# A nanobody against the mannitol-specific phosphotransferase system IIBC component

The target was the mannitol-specific phosphotransferase system IIBC component of *Actinomadura luteofluorescens*, possibly a single domain of it.

Target sequence: MNGKDIRKLVIACDAGMGSSVMLAGQLRKALRKQDVAVEHTPVDAIPADADVVVCHTGLAARARRGAGGTPVIPFEVYLGDPAVDRLVKAIKDGGEVDA

Starting nanobody, numbered sequentially: QVQLQESGGGLVMTGGSLRLSCAVSGRIDDNYIMAWFRQAPGKEREFVSGMELRDGSTYSADSVKDRFTISRDKTKNTVYLQMNSLKPEDTAVYYCAAFQEADEDSTDGLFAYKYWGQGTQVTVSS

Folding the sequences together gives this model.
């Protein structure tokens, strides 16, 4: 999937999500000029129209089961993770997005 | 260029308190996030607490949000982590970080620059 085709980015999370709220806010700020909606949802409720799913590595297996072939990009660190930076770059530059 | 130096770590008993300090050398502006991370032996580095300098908004990991408070003294260019009700699970090296938000036109990801301190050890004994 090319990053320019992404319209809906979903952060899959557990309940009670201080860290995920901050990550969503940072992604919305960075992607403000891109036509991309950023949402965070429980990992068991990933919407079918998500173009890419982002989650902590501890949730990746659960997210892949619920994502229906949508790319799942795991990260290890809620703030500053290179995987998230590569995704943002791909969305802005039109690079390939691989799970 | 930003340099960060943590201090205030040490040995403390369960239920005790510590305050970590992060002295900032260099200029940090409203487009920075100041944050604390920690890494226990054999575990990945994890986010603890952060502050957006633009409006002072703070965020904490769920495991610490009722016990740890991030704060800032602008006059001393210093960021603090107040840690209360400490548990053995809080034993880790604690790192201060400063992340400069990227311009929304930038393609370098979320942050233009990421600065880390050297870390300070916190050990919580039973």
């Amino acid at each position: 999937m090319n990053g320019k085709d992404i319209r809906k980015l979903v952060i899959a999370c557990d309940a009670g999500m201080g860290s995920s709220v901050m990550l969503a806010g940072q992604l919305r700020k960075a992607l403000r000029k891109q036509d991309v909606a950023v949402e965070h949802t429980p990992v068991d409720a990933i919407p079918a129209d998500a173009d890419v799913v982002v989650c902590h590595t501890g949730l990746a297996a659960r997210a892949r089961r619920g994502a229906g072939g949508t790319p799942v990009i795991p990260f290890e660190v809620y703030l500053g993770d290179p995987a998230v930076d590569r995704l943002v770059k791909a969305i802005k530059d039109g690079g390939e997005v691989d799970a | 260029q930003v340099q960060l130096q943590e201090s205030g770590g040490g040995l403390v008993m369960t239920g005790g308190s510590l305050r970590l300090s992060c002295a900032v050398s260099g200029r940090i502006d409203d487009n920075y996030i100041m944050a604390w991370f920690r890494q226990a032996p054999g575990k990945e580095r994890e986010f603890v607490s952060g502050m957006e300098l633009r409006d002072g908004s703070t965020y904490s990991a769920d495991s610490v949000k009722d016990r740890f408070t991030i704060s800032r003294d602008k006059t001393k260019n210093t960021v603090y982590l107040q840690m209360n009700s400490l548990k053995p699970e809080d034993t880790a090296v604690y790192y201060c970080a400063a992340f400069q938000e990227a311009d929304e036109d930038s393609t370098d990801g979320l942050f233009a620059y990421k600065y880390w301190g050297q870390g300070t050890q916190v050990t919580v004994s039973s």

All structures and binding outcomes were computed, and none was tested by experiment.

## CDR3 and the target helices

When introduced together into CDR3, Leu110Val and Tyr113Lys improved predicted binding. Leu110 had rested against target Gln26, Leu27 and Val84. The shorter valine met target Val88 instead, keeping the backbone hydrogen bond to target Asp85. Position 113 made no lasting contact as either residue. Valine may have fitted the helical surface better, but neither substitution was isolated. This mutant became the template, the best design so far, on which the next was built.

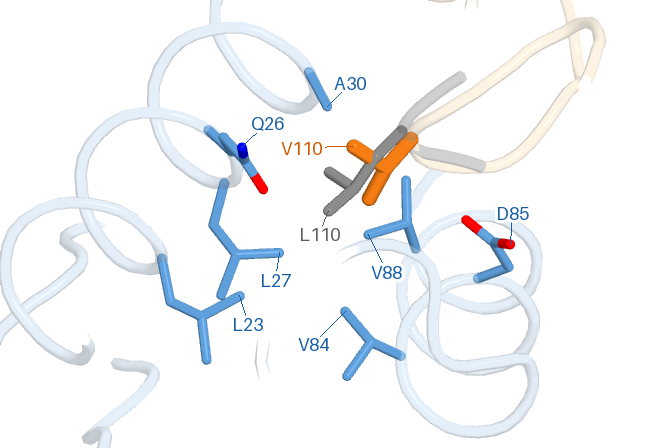
Leu110Val beside target Gln26, Leu27, Val84, Asp85 and Val88, with the old side chain gray, the new one orange and target residues blue. The close-ups each come from a single predicted structure, whose polar contacts are dashed; the discussion ignores those that don't recur across predictions.

Glu52Gly in CDR2 with Gly109Asn in CDR3 yielded a binder predicted to grip far less firmly than the template. Glu52 had formed a salt bridge with target Lys29, while Gly109 had grazed target Ala30, Asp85, Val88, Lys89 and Lys92. The mutant could not be placed reliably on the target. Lost charge pairing or crowding at 109 could have been responsible.

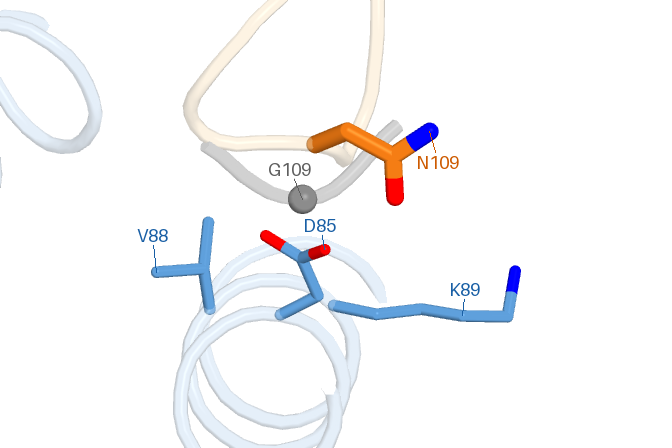
Gly109Asn near target Asp85, Val88 and Lys89.

The CDR3 mutant Ser106Thr seemed, in the model, to bind about as strongly as the template. Serine's backbone hydrogen bond to target Lys92 disappeared, and threonine found no stable partner, suggesting that the bond was dispensable. The template was retained.

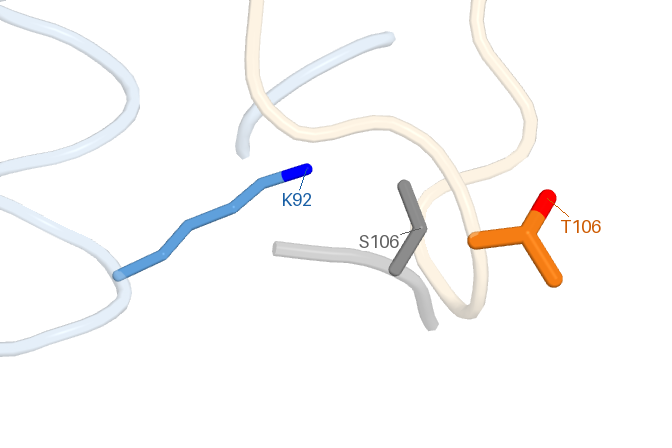
Ser106Thr near target Lys92.

## Polar contacts of CDR2 and CDR3

With Glu52Asn and Ser106Asn, binding was expected to be poorer. Neither asparagine held a contact, so both the salt bridge to target Lys29 and the hydrogen bond to target Lys92 were lost. Since Ser106Thr had shed the latter harmlessly, the missing charge at 52 was the likelier cause, though it was not tested alone.

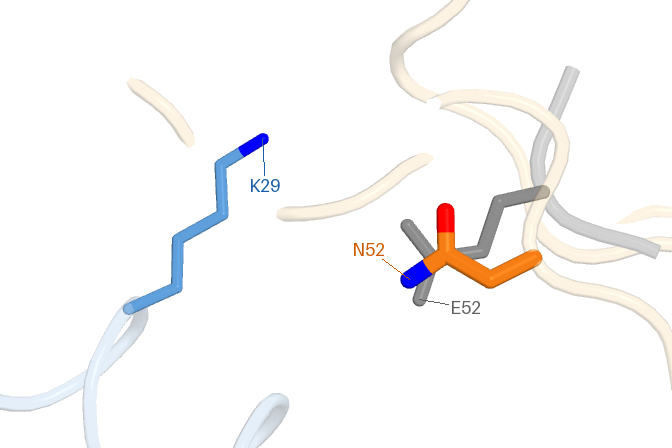
Glu52Asn near target Lys29.

Predicted binding by the CDR3 mutant Lys114Gly trailed that of the template. Lysine had lain against target Gly80, donated a hydrogen bond to its backbone and paired with target Asp85. Glycine did none of this, which suggested that the long, positively charged side chain served as an anchor.

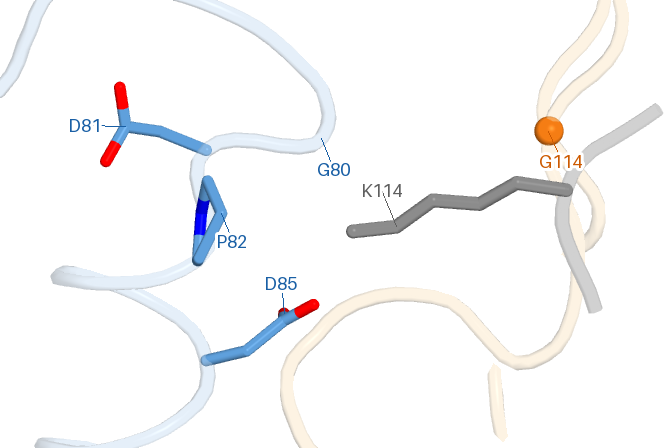
Lys114Gly near target Gly80 and Asp85.

Under Gly109Ser, computed affinity fell sharply. Serine pressed against target Asp85, while binder Thr107 lost touch with target Asp93 and binder Asp108 lost its backbone hydrogen bond to target Lys92. Even a small side chain apparently disturbed the loop, either through lack of room or because the backbone needed glycine's conformational freedom.

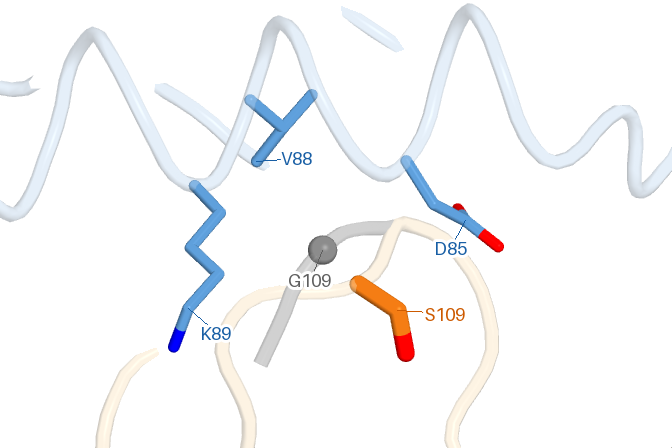
Gly109Ser beside target Asp85, Val88 and Lys89.

## The surface around target Met22 and Leu79

Introducing Phe99Tyr into CDR3 impaired predicted binding. Both rings lay against target Leu79 and Gly80, but the mutant lost the packing of binder Lys114 on Gly80 and the salt bridge from binder Glu104 to target Lys33. The added hydroxyl gained no hydrogen bond to the target and may have been unwelcome at this nonpolar patch.

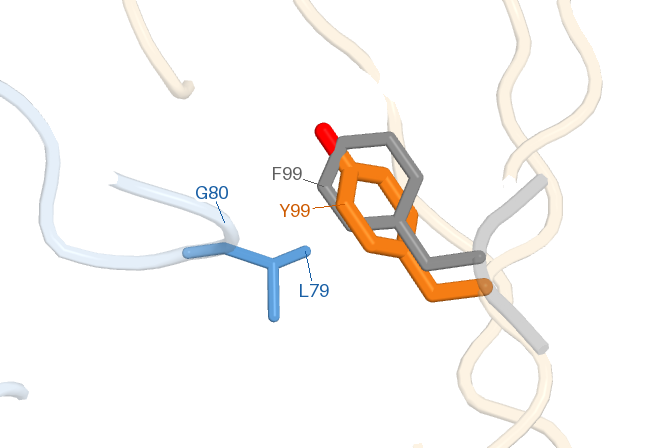
Phe99Tyr against target Leu79 and Gly80.

Tyr59Ile in CDR2 gave a binder expected to hold the target less firmly than the template. Isoleucine kept tyrosine's contact with target Met22 and added one with target Gly18, so the contacts alone did not explain the decline. A broad ring may have covered this helix better than a branched chain.

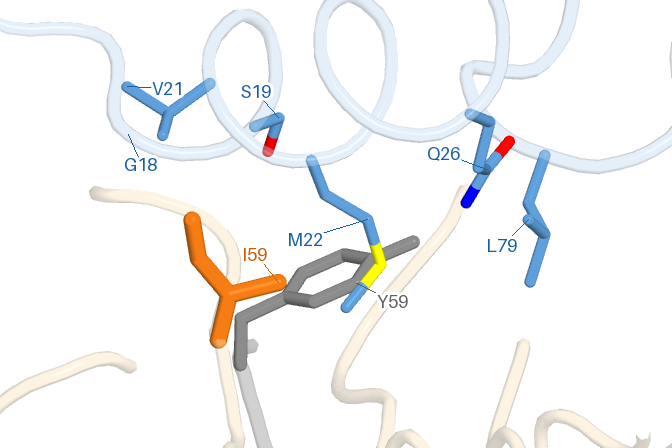
Tyr59Ile near target Gly18, Val21 and Met22.

The mutant combining Ala35Leu in CDR1 with Ser57Ile in CDR2 appeared, by prediction, to bind more strongly than the template. Alanine had scarcely reached target Leu79, whereas leucine packed against both Leu79 and target Met22. Position 57 had no persistent contact before or after. Filling a hydrophobic gap at 35 was a plausible explanation, although the pair was not separated. Both substitutions entered the template.

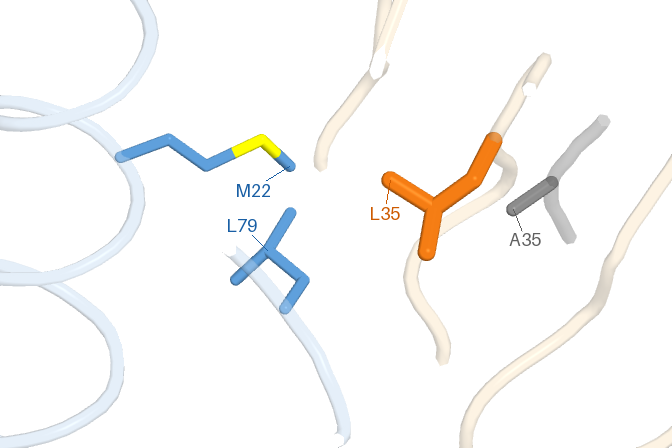
Ala35Leu beside target Met22 and Leu79.

## Packing by CDR3 and CDR1

With Ser106Gln and Gly109Tyr, binding was predicted to be much poorer. Glutamine lost serine's hydrogen bond to target Lys92, and tyrosine lay against target Asp85. A new salt bridge from binder Asp108 to target Lys89 did not compensate. The result resembled that of Gly109Ser, pointing toward the loss of glycine.

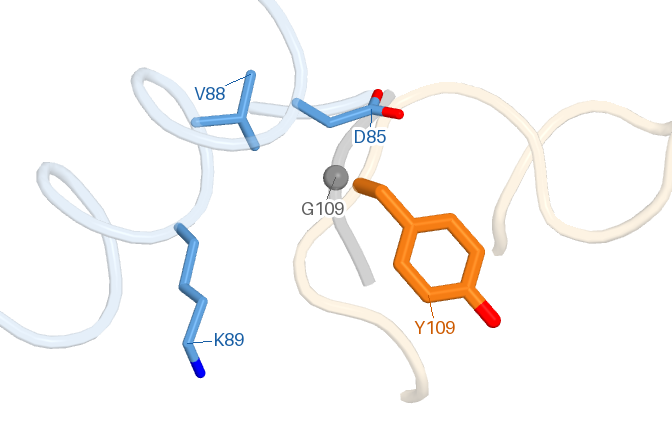
Gly109Tyr beside target Asp85, Val88 and Lys89.

Modelled binding by the Leu35Asn and Val110Leu mutant fell far behind that of the template. Asn35 left target Met22 and only brushed target Leu79, a poor match for these nonpolar side chains. Leu110 added target Leu27 and Val84 to valine's contacts with Gln26 and Val88, but wider contact did not rescue the mutant. Either substitution could have contributed to the decline.

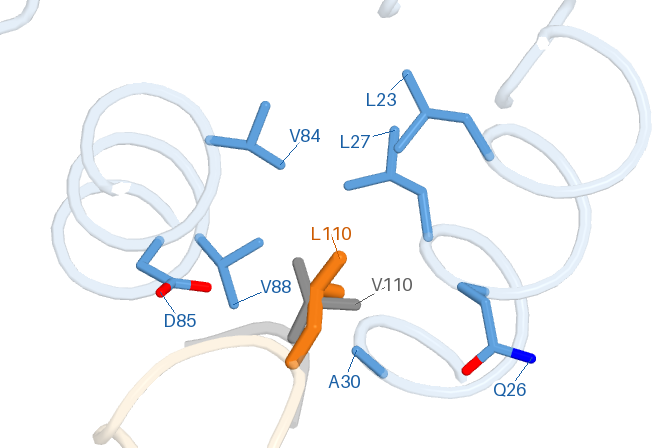
Val110Leu among target Gln26, Leu27, Val84, Asp85 and Val88.

Under Leu35Trp and Phe111Ile, predicted affinity dropped steeply, and no dependable binding orientation emerged. Tryptophan may have overfilled leucine's space beside target Met22 and Leu79. The CDR3 substitution also removed a ring that had covered target Gln26, Leu79 and Gly80, so the cause remained ambiguous.

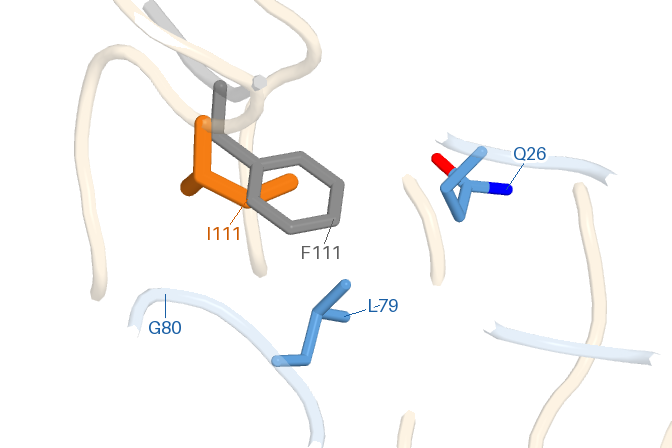
Phe111Ile near target Gln26, Leu79 and Gly80.

When introduced into CDR3, Thr107Asn and Gly109His greatly impaired predicted binding. Thr107 had only skimmed the target, whereas asparagine made a backbone hydrogen bond to target Lys92, a bond that binder Ser106 and Asp108 both lost. Histidine packed against and hydrogen-bonded to target Asp85. New bonds at 109 apparently could not make up for giving up glycine, though Asn107 may have shared the blame.

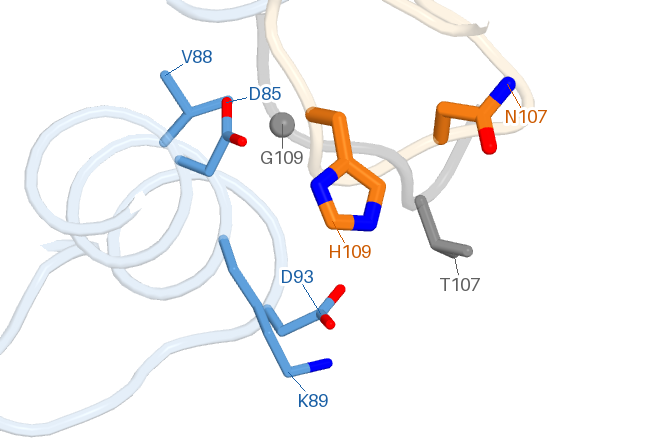
Gly109His and Thr107Asn near target Asp85, Val88, Lys89 and Asp93.

Leu35Trp with Val110Ser produced a binder computed to grip far less firmly than the template. Again the complex could not be modelled with confidence. Tryptophan at 35 was common to this mutant and the Phe111Ile pairing, strengthening the suspicion of crowding. However, serine also removed valine's nonpolar bulk beside target Gln26 and Val88.

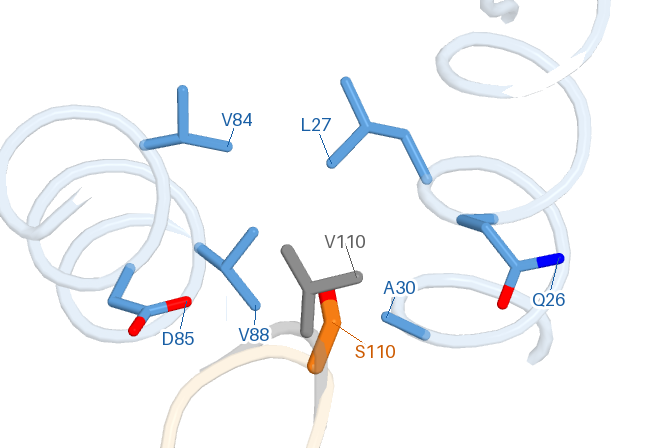
Val110Ser near target Gln26, Val84, Asp85 and Val88.

The CDR1 mutant Ile33Leu seemed, in the prediction, to bind less strongly than the template. Isoleucine had touched target Met22 and Gln26, but leucine reached only Gln26, and binder Glu101 lost its hydrogen bond to that residue. Because the two side chains are isomers, branching probably mattered more than size.

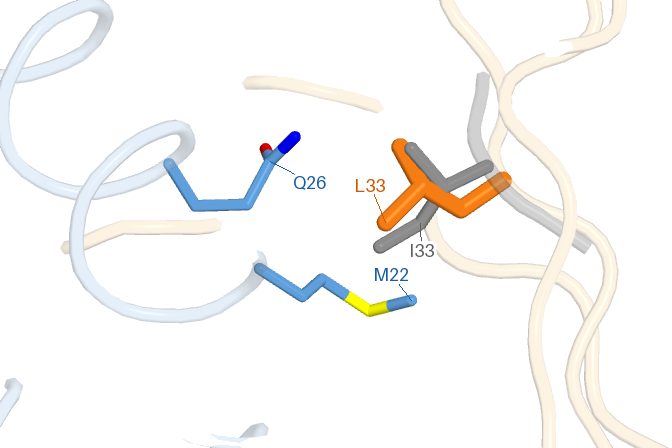
Ile33Leu beside target Met22 and Gln26.

## The CDR3 segment near target Lys92

With Asp108Asn, binding was expected to be better. Aspartate's backbone hydrogen bond to target Lys92 was lost, and asparagine merely grazed target Asp85. Elsewhere, binder Tyr59 gained contact with target Gly18 and binder Ala102 with target Ala30, while binder Asp105 lost its salt bridge to target Lys33. Removing a negative charge near target Asp85 and Asp93 may have helped, but the contacts offered no clear explanation. This mutant became the template.

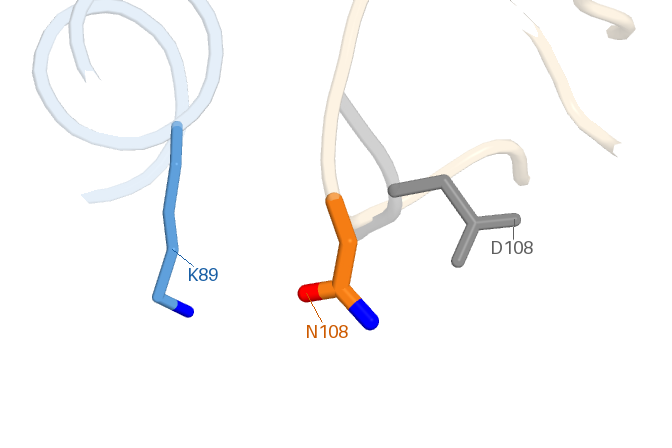
Asp108Asn near target Lys89.

Predicted binding by Ser106Thr, made on this template, resembled that of its parent. Position 106 again lost its backbone hydrogen bond to target Lys92, and this time binder Thr107 formed one instead. The loop seemed able to pass this bond between neighbors. The substitution was not kept.

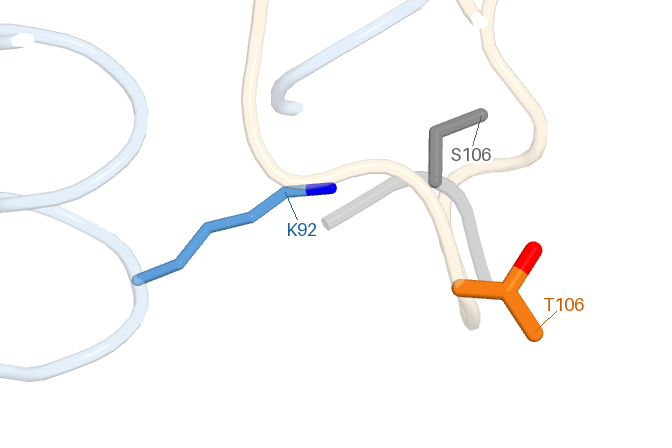
Ser106Thr beside target Lys92.

## The interface as a whole

The best design was the Asp108Asn mutant, which also carried Ala35Leu, Ser57Ile, Leu110Val and Tyr113Lys. Its interface was modelled with confidence, and it was predicted to bind far better than the starting nanobody.

Final sequence: QVQLQESGGGLVMTGGSLRLSCAVSGRIDDNYIMLWFRQAPGKEREFVSGMELRDGITYSADSVKDRFTISRDKTKNTVYLQMNSLKPEDTAVYYCAAFQEADEDSTNGVFAKKYWGQGTQVTVSS

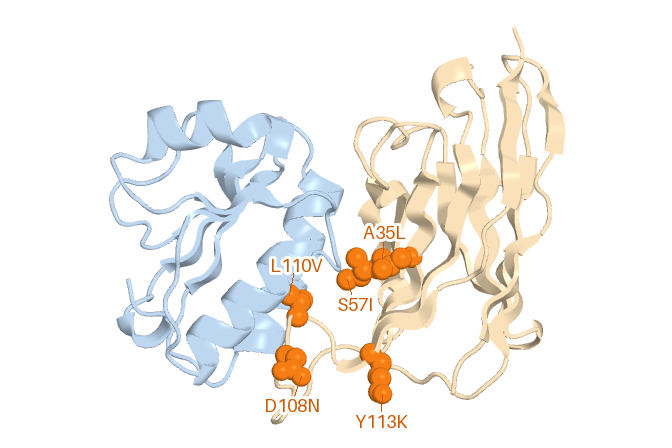
The whole final complex, with the target pale blue, the binder pale orange and side chains that differ from the start as orange spheres.

The predictions favored close, largely nonpolar packing around target Met22, Gln26 and Leu79. On the binder, this meant branched isoleucine at 33, a medium-sized hydrophobe such as leucine at 35, tyrosine at 59 and phenylalanine at 99. Framework Phe47 and CDR3 Phe111 completed that surface, and the best design had compact valine at 110, although these three were not tested individually.

At the edges, the predictions favored lysine at binder position 114, facing target Gly80 and Asp85, and neutral asparagine over aspartate at 108. Binder Glu101 and Glu104 paired with target Lys29 and Lys33. Keeping binder Glu52 appeared prudent, although its salt bridge was absent from the final model, while position 106 accepted serine or threonine.

Above all, the predictions favored glycine at binder position 109, since every mutant that replaced it fared far worse. They also argued against a hydroxyl on the ring at 99, leucine at 33, isoleucine at 59 and, on evidence from paired substitutions, a polar or very bulky side chain at 35.